The target is Nuclear transport factor 2 family protein.

Target sequence: MSDTPEKKGPAKPRREDVSSPDAIINAFYDTISGPAGPRNWYRERSLYLEGARLIPIGNRVHKEGELQIMTVDQWIEDAKGYLEENDFYEAEIVRKTHAYGNLLQAFSTYETRKDPKGAPIARGINSIQLLKKGGRWWIVNVMWDNESRSNPIPEEFLPYLW

Starting nanobody (both chains are numbered sequentially): QVQLQESGGGLVQPGGSLRLSCAASGFTFGSYAMRWYRQAPGEEREFVAFISYSGSYINYADSVKGRFTISRDNGKNTLYLQMNSLKPEDTAVYFCVATNFLDEESWGQGTQVTVSS

Structure prediction before any mutation:
């Protein structure tokens, strides 16, 4: 069964996904996580405001590559290439937020795993910009960078360890 | 294990054309974003072109825009670079580079392109 969405009007959200900043950020990670195979791309699209952008930084920009400024649909088509063939589980481990009125900005530290009970294979930070509009929360922009030997995650964005 | 093999380089006159190919093996090609880089003698490696996993996003260095076209055929596990209107400054070894969703890179061995009268 293809998970390619039909060309319809704007995707309707699950109300629980878009009811709060915490809910939409949790949905953001949940929609891409799972065993190798198609994701619920209709649910994924429902999280984003029209015109939203997804902007991976990572090694491409660090190595003088070109910055990619993707639409939601462009990002989804690329994500399919990896996610349909690979187990992928991504979860937030730390969040720092700033909020004012209907605006919220989060630095959301993530860990990526192939096995949900295994060691992380990657970490990084999503800069997530949210808007409350029309009785719901929307993702407006996501920009992210990956941890590397030359780009360590600052301690303030990691869990406190005892 | 990712293996990348470039081909199609050679000697060409200014204004001429070449088509480079990069054959990928050892895993699923569609799980990788692809780039061409080049390196002239005594110079640092230079970005040339990028194509995303599905081909939905493409970008070029300013120096090659309008002259070079990157493409991919995921069914044949092959990346291409069509180079038109070649100039002496395009002389370099051209490398294909594969990057997975986690930004892990694999590099080919390179193919020589020489643009000379």
């Amino acid at each position: 069964m293809s998970d390619t969405p039909e060309k319809k009007g704007p995707a309707k959200p699950r109300r629980e996904d878009v009811s709060s900043p915490d809910a939409i950020i949790n949905a953001f990670y949940d929609t891409i996580s799972g065993p190798a195979g198609p994701r619920n791309w209709y649910r994924e699209r429902s999280l984003y405001l029209e015109g939203a952008r997804l902007i991976p930084i990572g090694n491409r920009v660090h190595k003088e590559g070109e910055l990619q400024i993707m639409t939601v649909d462009q990002w989804i088509e690329d994500a399919k290439g990896y996610l349909e063939e690979n187990d992928f589980y991504e979860a937030e481990i730390v969040r720092k937020t700033h909020a004012y009125g209907n605006l919220l900005q989060a630095f959301s530290t993530y860990e990526t795993r192939k096995d949900p009970k295994g060691a992380p294979i990657a970490r990084g930070i999503n800069s997530i910009q949210l808007l409350k509009k029309g009785g719901r929360w929307w993702i407006v922009n996501v920009m992210w960078d990956n941890e590397s030997r030359s780009n360590p995650i600052p301690e303030e964005f990691l869990p406190y360890l005892w | 294990q990712v293996q990348l093999q470039e081909s199609g380089g050679g000697l060409v006159q200014p204004g001429g054309s070449l088509r480079l190919s990069c054959a990928a093996s050892g895993f699923t090609f569609g799980s990788y974003a692809m780039r061409w880089y080049r390196q002239a003698p005594g110079e640092e490696r230079e970005f040339v072109a990028f194509i995303s996993y599905s081909g939905s996003y493409i970008n070029y260095a300013d120096s090659v825009k309008g002259r070079f076209t990157i493409s991919r055929d995921n069914g044949k596990n092959t990346l291409y670079l069509q180079m038109n209107s070649l100039k002496p400054e395009d002389t370099a070894v051209y490398f294909c580079v594969a990057t997975n969703f986690l930004d892990e890179e694999s590099w080919g061995q390179g193919t020589q392109v020489t643009v000379s009268s």

All structures and binding effects here are computed estimates that only experiments could confirm.

Q: What does G30S + Y57R do to the starting nanobody?

A: This candidate is predicted to bind more tightly and becomes the parent sequence. In CDR2, Tyr57 lies against the target's Gln68 and Met70. Arg57 still reaches both and adds a salt bridge to target Asp78, although nearby binder residues lose hydrogen bonds to that aspartate. Ser30 in CDR1 makes no lasting contact, so the new charge pair is the likelier cause, though neither replacement is tested alone.

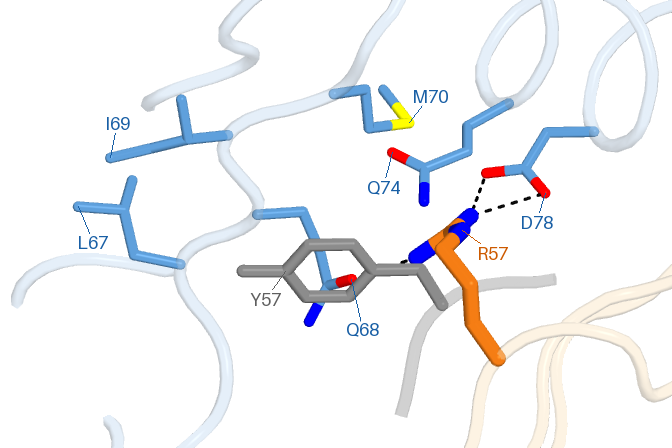
Y57R beside target Gln68, Met70 and Asp78, with the old side chain gray, the new one orange and target residues blue. In every panel, a dashed line is a polar contact in that particular model; the discussion ignores those that don't recur across predictions.

Q: How does Y53K + S56R fare?

A: It underperforms in silico and is dropped. Lys53 rests against target Asp78 as the tyrosine does, without forming a salt bridge. Arg56 gives up the serine's hydrogen bond to target Glu77 and finds no stable partner. Placing positive charges near acidic residues does not guarantee that they pair.

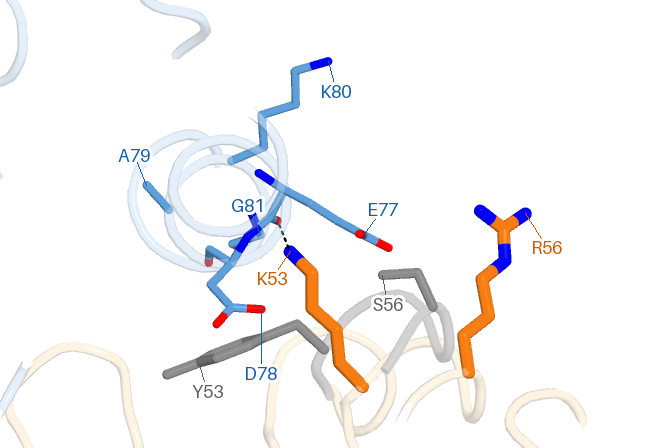
Y53K + S56R near target Glu77 and Asp78.

Q: What about S56K alone?

A: Predicted binding is about the same, so the parent sequence stays. Lys56 touches target Glu77 where the serine forms a hydrogen bond, suggesting that this bond is dispensable.

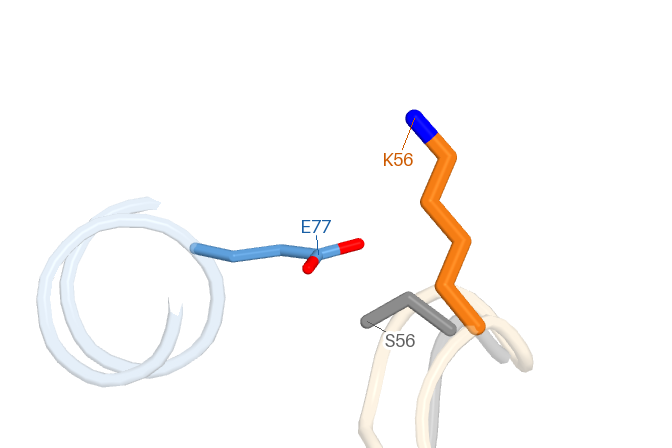
S56K next to target Glu77.

Q: What happens with L102I in CDR3?

A: The replacement is predicted to boost binding and is kept. Leu102 contacts the target's Tyr82 and Ile121, whereas Ile102 sits against Tyr82 and Phe88. The binder's Asn100 now meets Tyr82 too. Branching closer to the backbone may fit this aromatic patch better.

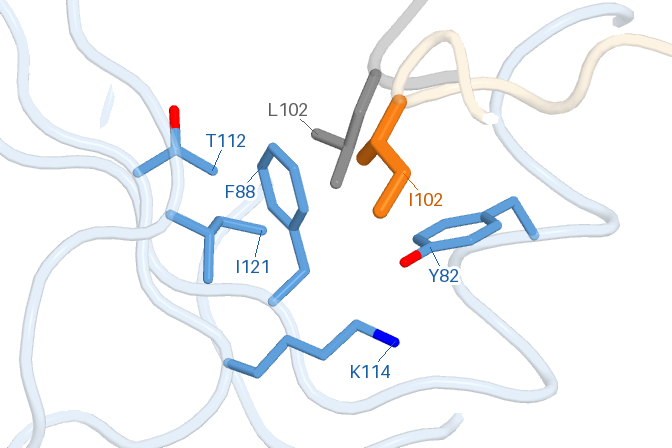
L102I among target Tyr82, Phe88 and Ile121.

Q: Where does S30T + A33E + I102L lead?

A: The model sees no clear change, and Ile102 stays. The restored leucine leaves the aromatic pair for target Thr112 and Ile121, while Thr30 only grazes the surface. Glu33 forms a salt bridge with target Arg60 but also approaches the negative Asp78. Gains and losses may be cancelling.

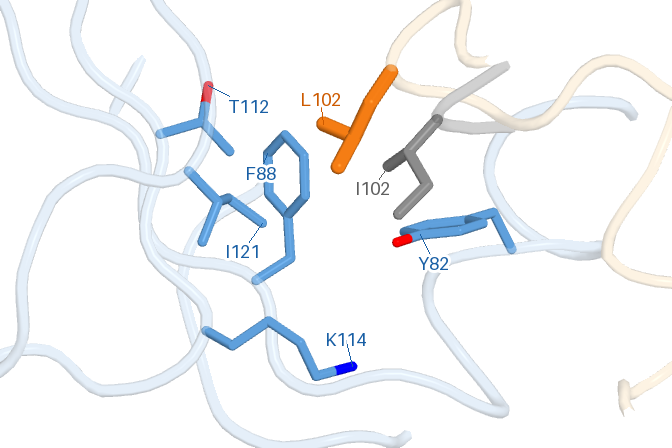
I102L with target Tyr82, Phe88, Thr112 and Ile121.

Q: And I102V?

A: It performs about as well in silico and is not adopted. Valine branches like isoleucine and keeps the contacts with target Tyr82 and Phe88, so isoleucine's extra carbon seems to matter little.

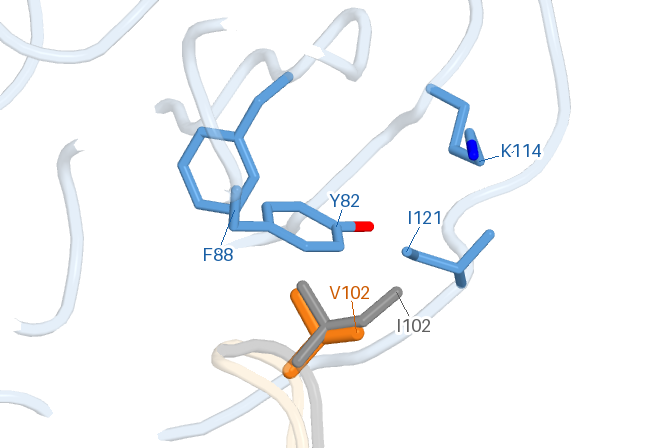
I102V beside target Tyr82 and Phe88.

Q: What comes of Y53T + T99D + E105M?

A: This candidate is expected to be a stronger binder, and all three replacements carry forward. Where Tyr53 simply leans on target Asp78, Thr53 hydrogen-bonds to it and to the backbone of Glu77. In CDR3, Asp99 turns an idle position into a salt bridge with target Arg60. Position 105 trades a faint contact with target Lys63 for one with Arg60. The new polar pairings plausibly help, but their shares cannot be separated.

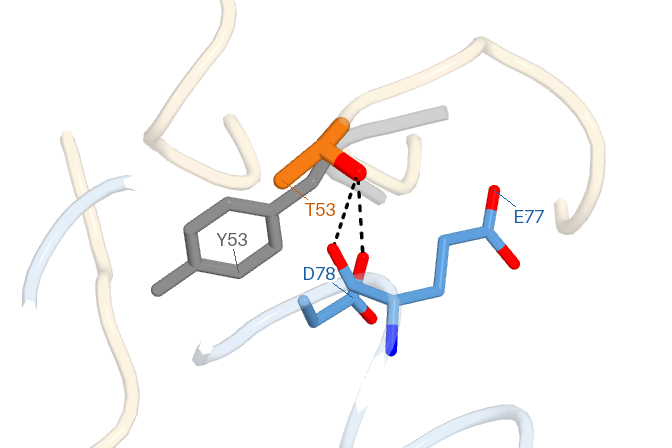
Y53T against target Glu77 and Asp78.

Q: How does R35K + T53P compare?

A: It is less likely to bind, by the model, and is set aside. The binder's Arg35 lies against target Arg60 and hydrogen-bonds to the backbone of Glu66. Lys35 loses both interactions yet remains close to Arg60's positive charge. Pro53, with neither a hydroxyl nor a backbone NH, loses the threonine's hydrogen bonds to target Glu77 and Asp78. Either loss could be responsible.

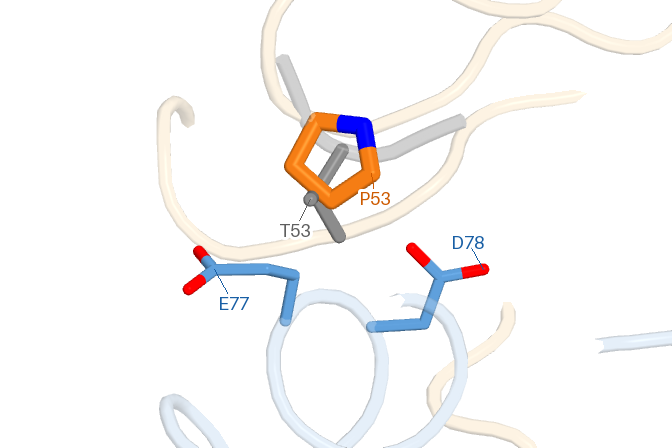
T53P near target Glu77 and Asp78.

Q: What is the effect of R35Q + F101W?

A: The pair is predicted to diminish binding sharply and is discarded. Gln35 loses the arginine's contacts and only brushes target Val61. In CDR3, Phe101 sits among the target's Pro56, Arg60, Gln68, Met70 and Asp78. Trp101 instead lies toward Trp75, Tyr82 and Phe88, and the nanobody shifts position. The larger ring may not fit the original site, though losing Arg35 could also contribute.

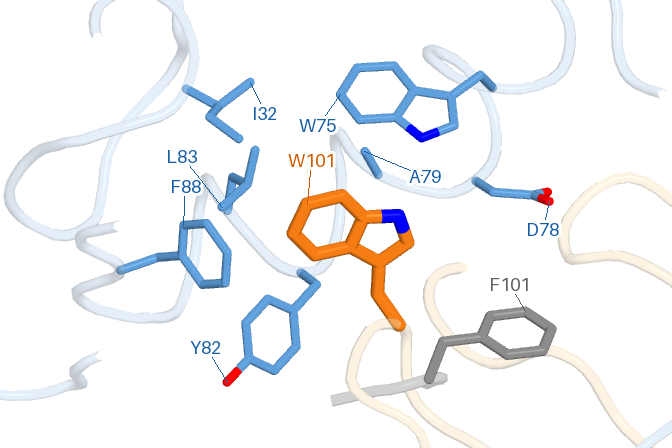
F101W near target Trp75, Tyr82 and Phe88, with the old binder overlaid on the new pose.

Q: What does S31G + F101L do?

A: It outperforms the parent sequence in silico and takes its place. Leu101 keeps most of the phenylalanine's neighbors and adds a backbone hydrogen bond to target Trp75, while the binder's Ile102 gains one to target Trp144. In CDR1, Gly31 only skims the helix around target Gly81 that the serine rests on. A smaller hydrophobic side chain may let CDR3 settle better, although the glycine could play a part.

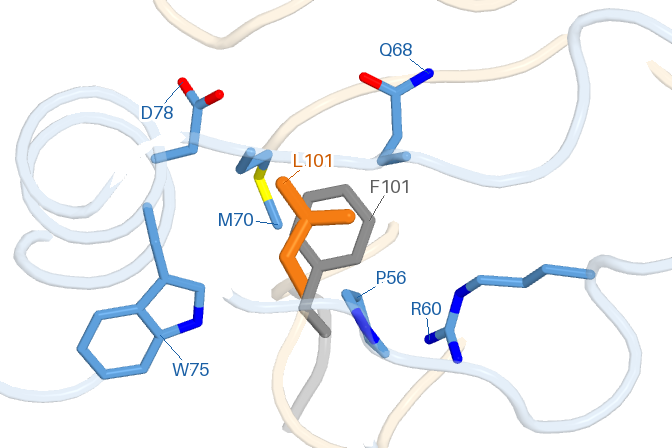
F101L among target Pro56, Gln68, Met70, Trp75 and Asp78.

Q: How about G31D + L101M + D103N?

A: Binding is predicted to be essentially unchanged, so none is kept. Met101 preserves most of leucine's contacts, including the backbone bond to target Trp75. Asp31 gains contact with target Gly81 and Tyr82 but sits near the like-charged Glu85. Position 103 makes only glancing contacts as either residue.

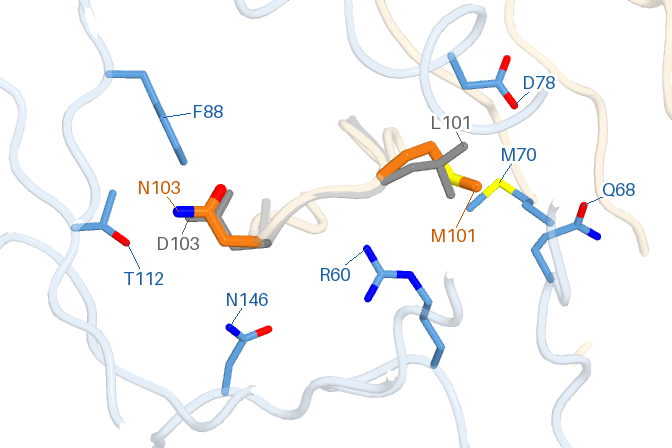
L101M + D103N with target Gln68, Met70, Phe88 and Asn146.

Q: What follows from F50Y + D99Y?

A: The candidate is expected to be a much weaker binder and goes no further. Tyr50 in CDR2 stays against target Gln68 and adds a hydrogen bond to Asp78. Tyr99 hydrogen-bonds to target Arg60 but cannot replace the salt bridge, and the binder's Arg35 loses its hold on Arg60 and Glu66. Lost charge pairing and added bulk may outweigh the new bonds.

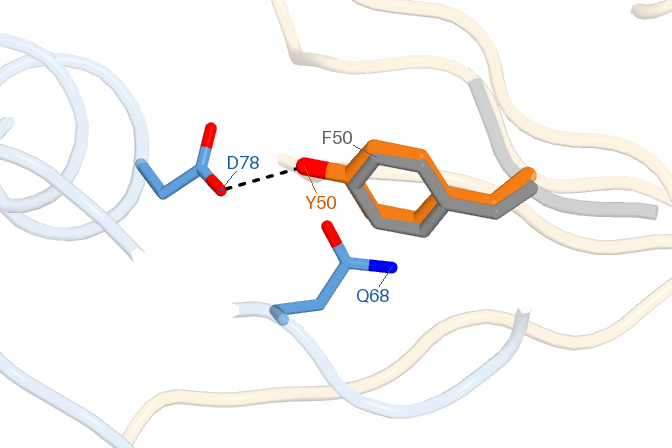
F50Y beside target Gln68 and Asp78.

Q: What does N100D + D103G bring?

A: It is predicted to bind more weakly, leaving the parent sequence in place. Asp100 touches target Tyr82 as the asparagine does, and position 103 remains marginal. However, the binder's Leu101 moves from target Pro56, Gln68 and Met70 toward Trp75 and Ala79, suggesting that CDR3 is reseated.

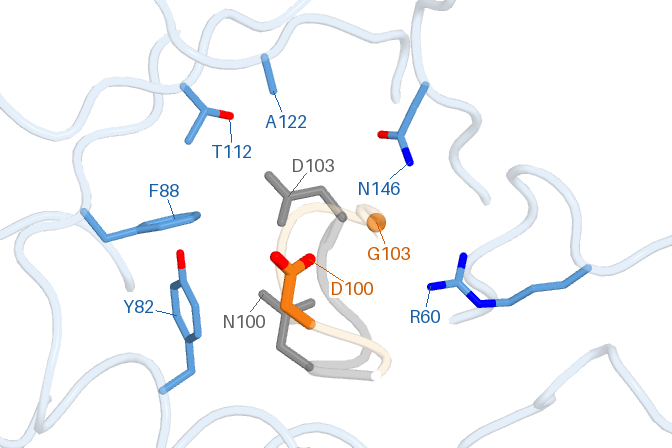
N100D + D103G near target Arg60, Tyr82 and Asn146.

Q: And N100D by itself?

A: This candidate is far less likely to bind, by the model, and is also dropped. Contact with target Tyr82 survives, but the nanobody shifts and its Arg35 and Tyr37 lose contacts with target Glu66. The aspartate is therefore enough to cause a predicted loss, which Gly103 apparently softens.

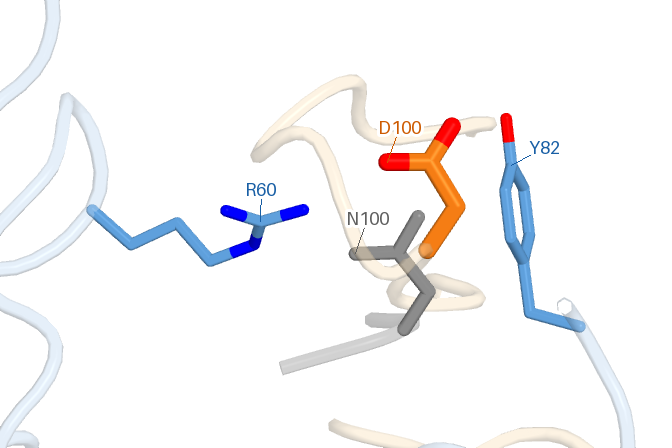
N100D with target Arg60 and Tyr82.

Q: What happens with N100F?

A: It underperforms badly in silico, so Asn100 remains. Phe100 also touches target Tyr82, yet the nanobody again shifts, and its Arg35 and Tyr37 lose hydrogen bonds to target Glu66. The local contact explains neither result at this position. Since both a charged and an aromatic replacement fare poorly, asparagine's small, neutral amide may help shape the loop.

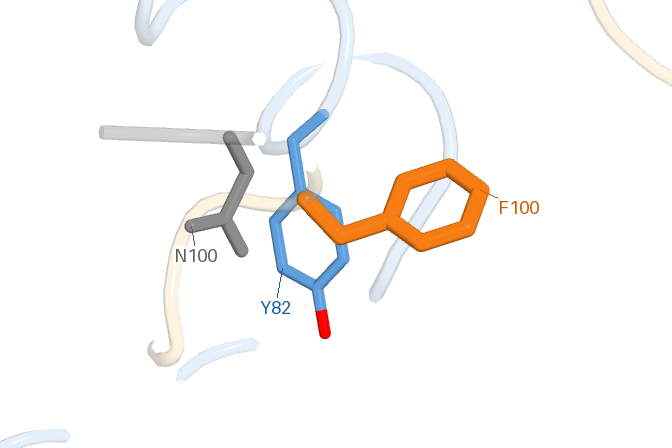
N100F beside target Tyr82.

The best design overall carries G30S + S31G + Y53T + Y57R + T99D + F101L + L102I + E105M. It is predicted to bind far more tightly than the starting nanobody, with a confidently modelled interface.

Final sequence: QVQLQESGGGLVQPGGSLRLSCAASGFTFSGYAMRWYRQAPGEEREFVAFISTSGSRINYADSVKGRFTISRDNGKNTLYLQMNSLKPEDTAVYFCVADNLIDEMSWGQGTQVTVSS

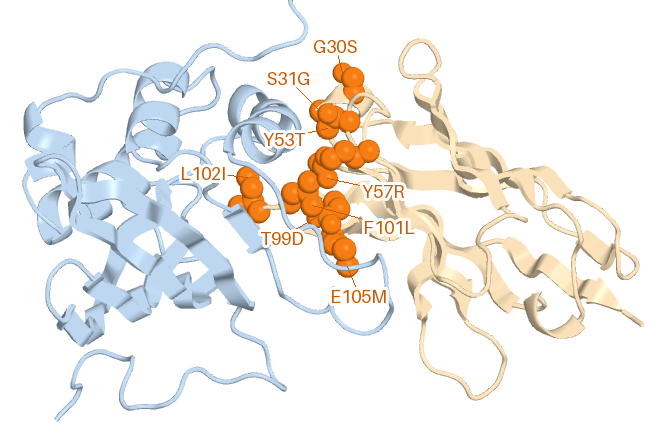
The final complex, with the target pale blue, the binder pale orange and side chains that differ from the start as orange spheres.

The predictions favor a binder with modestly sized hydrophobic residues in CDR3. Leucine, or possibly methionine, suits position 101 against target Gln68 and Met70, and isoleucine or valine suits position 102 against Tyr82 and Phe88. Around these, they favor well-placed polar partners: binder Thr53 and Arg57 for target Asp78, and binder Asp99 for target Arg60. The binder's Asn100 is best retained, as is probably Arg35, which joins framework Tyr37 and Phe47 in holding the target loop around Glu66.

The clearest things to avoid are aspartate and phenylalanine at binder position 100. With less certainty, because they are tested in combinations, the predictions also disfavor tryptophan at 101, tyrosines at 50 and 99, proline at 53, and positive charges that find no partner.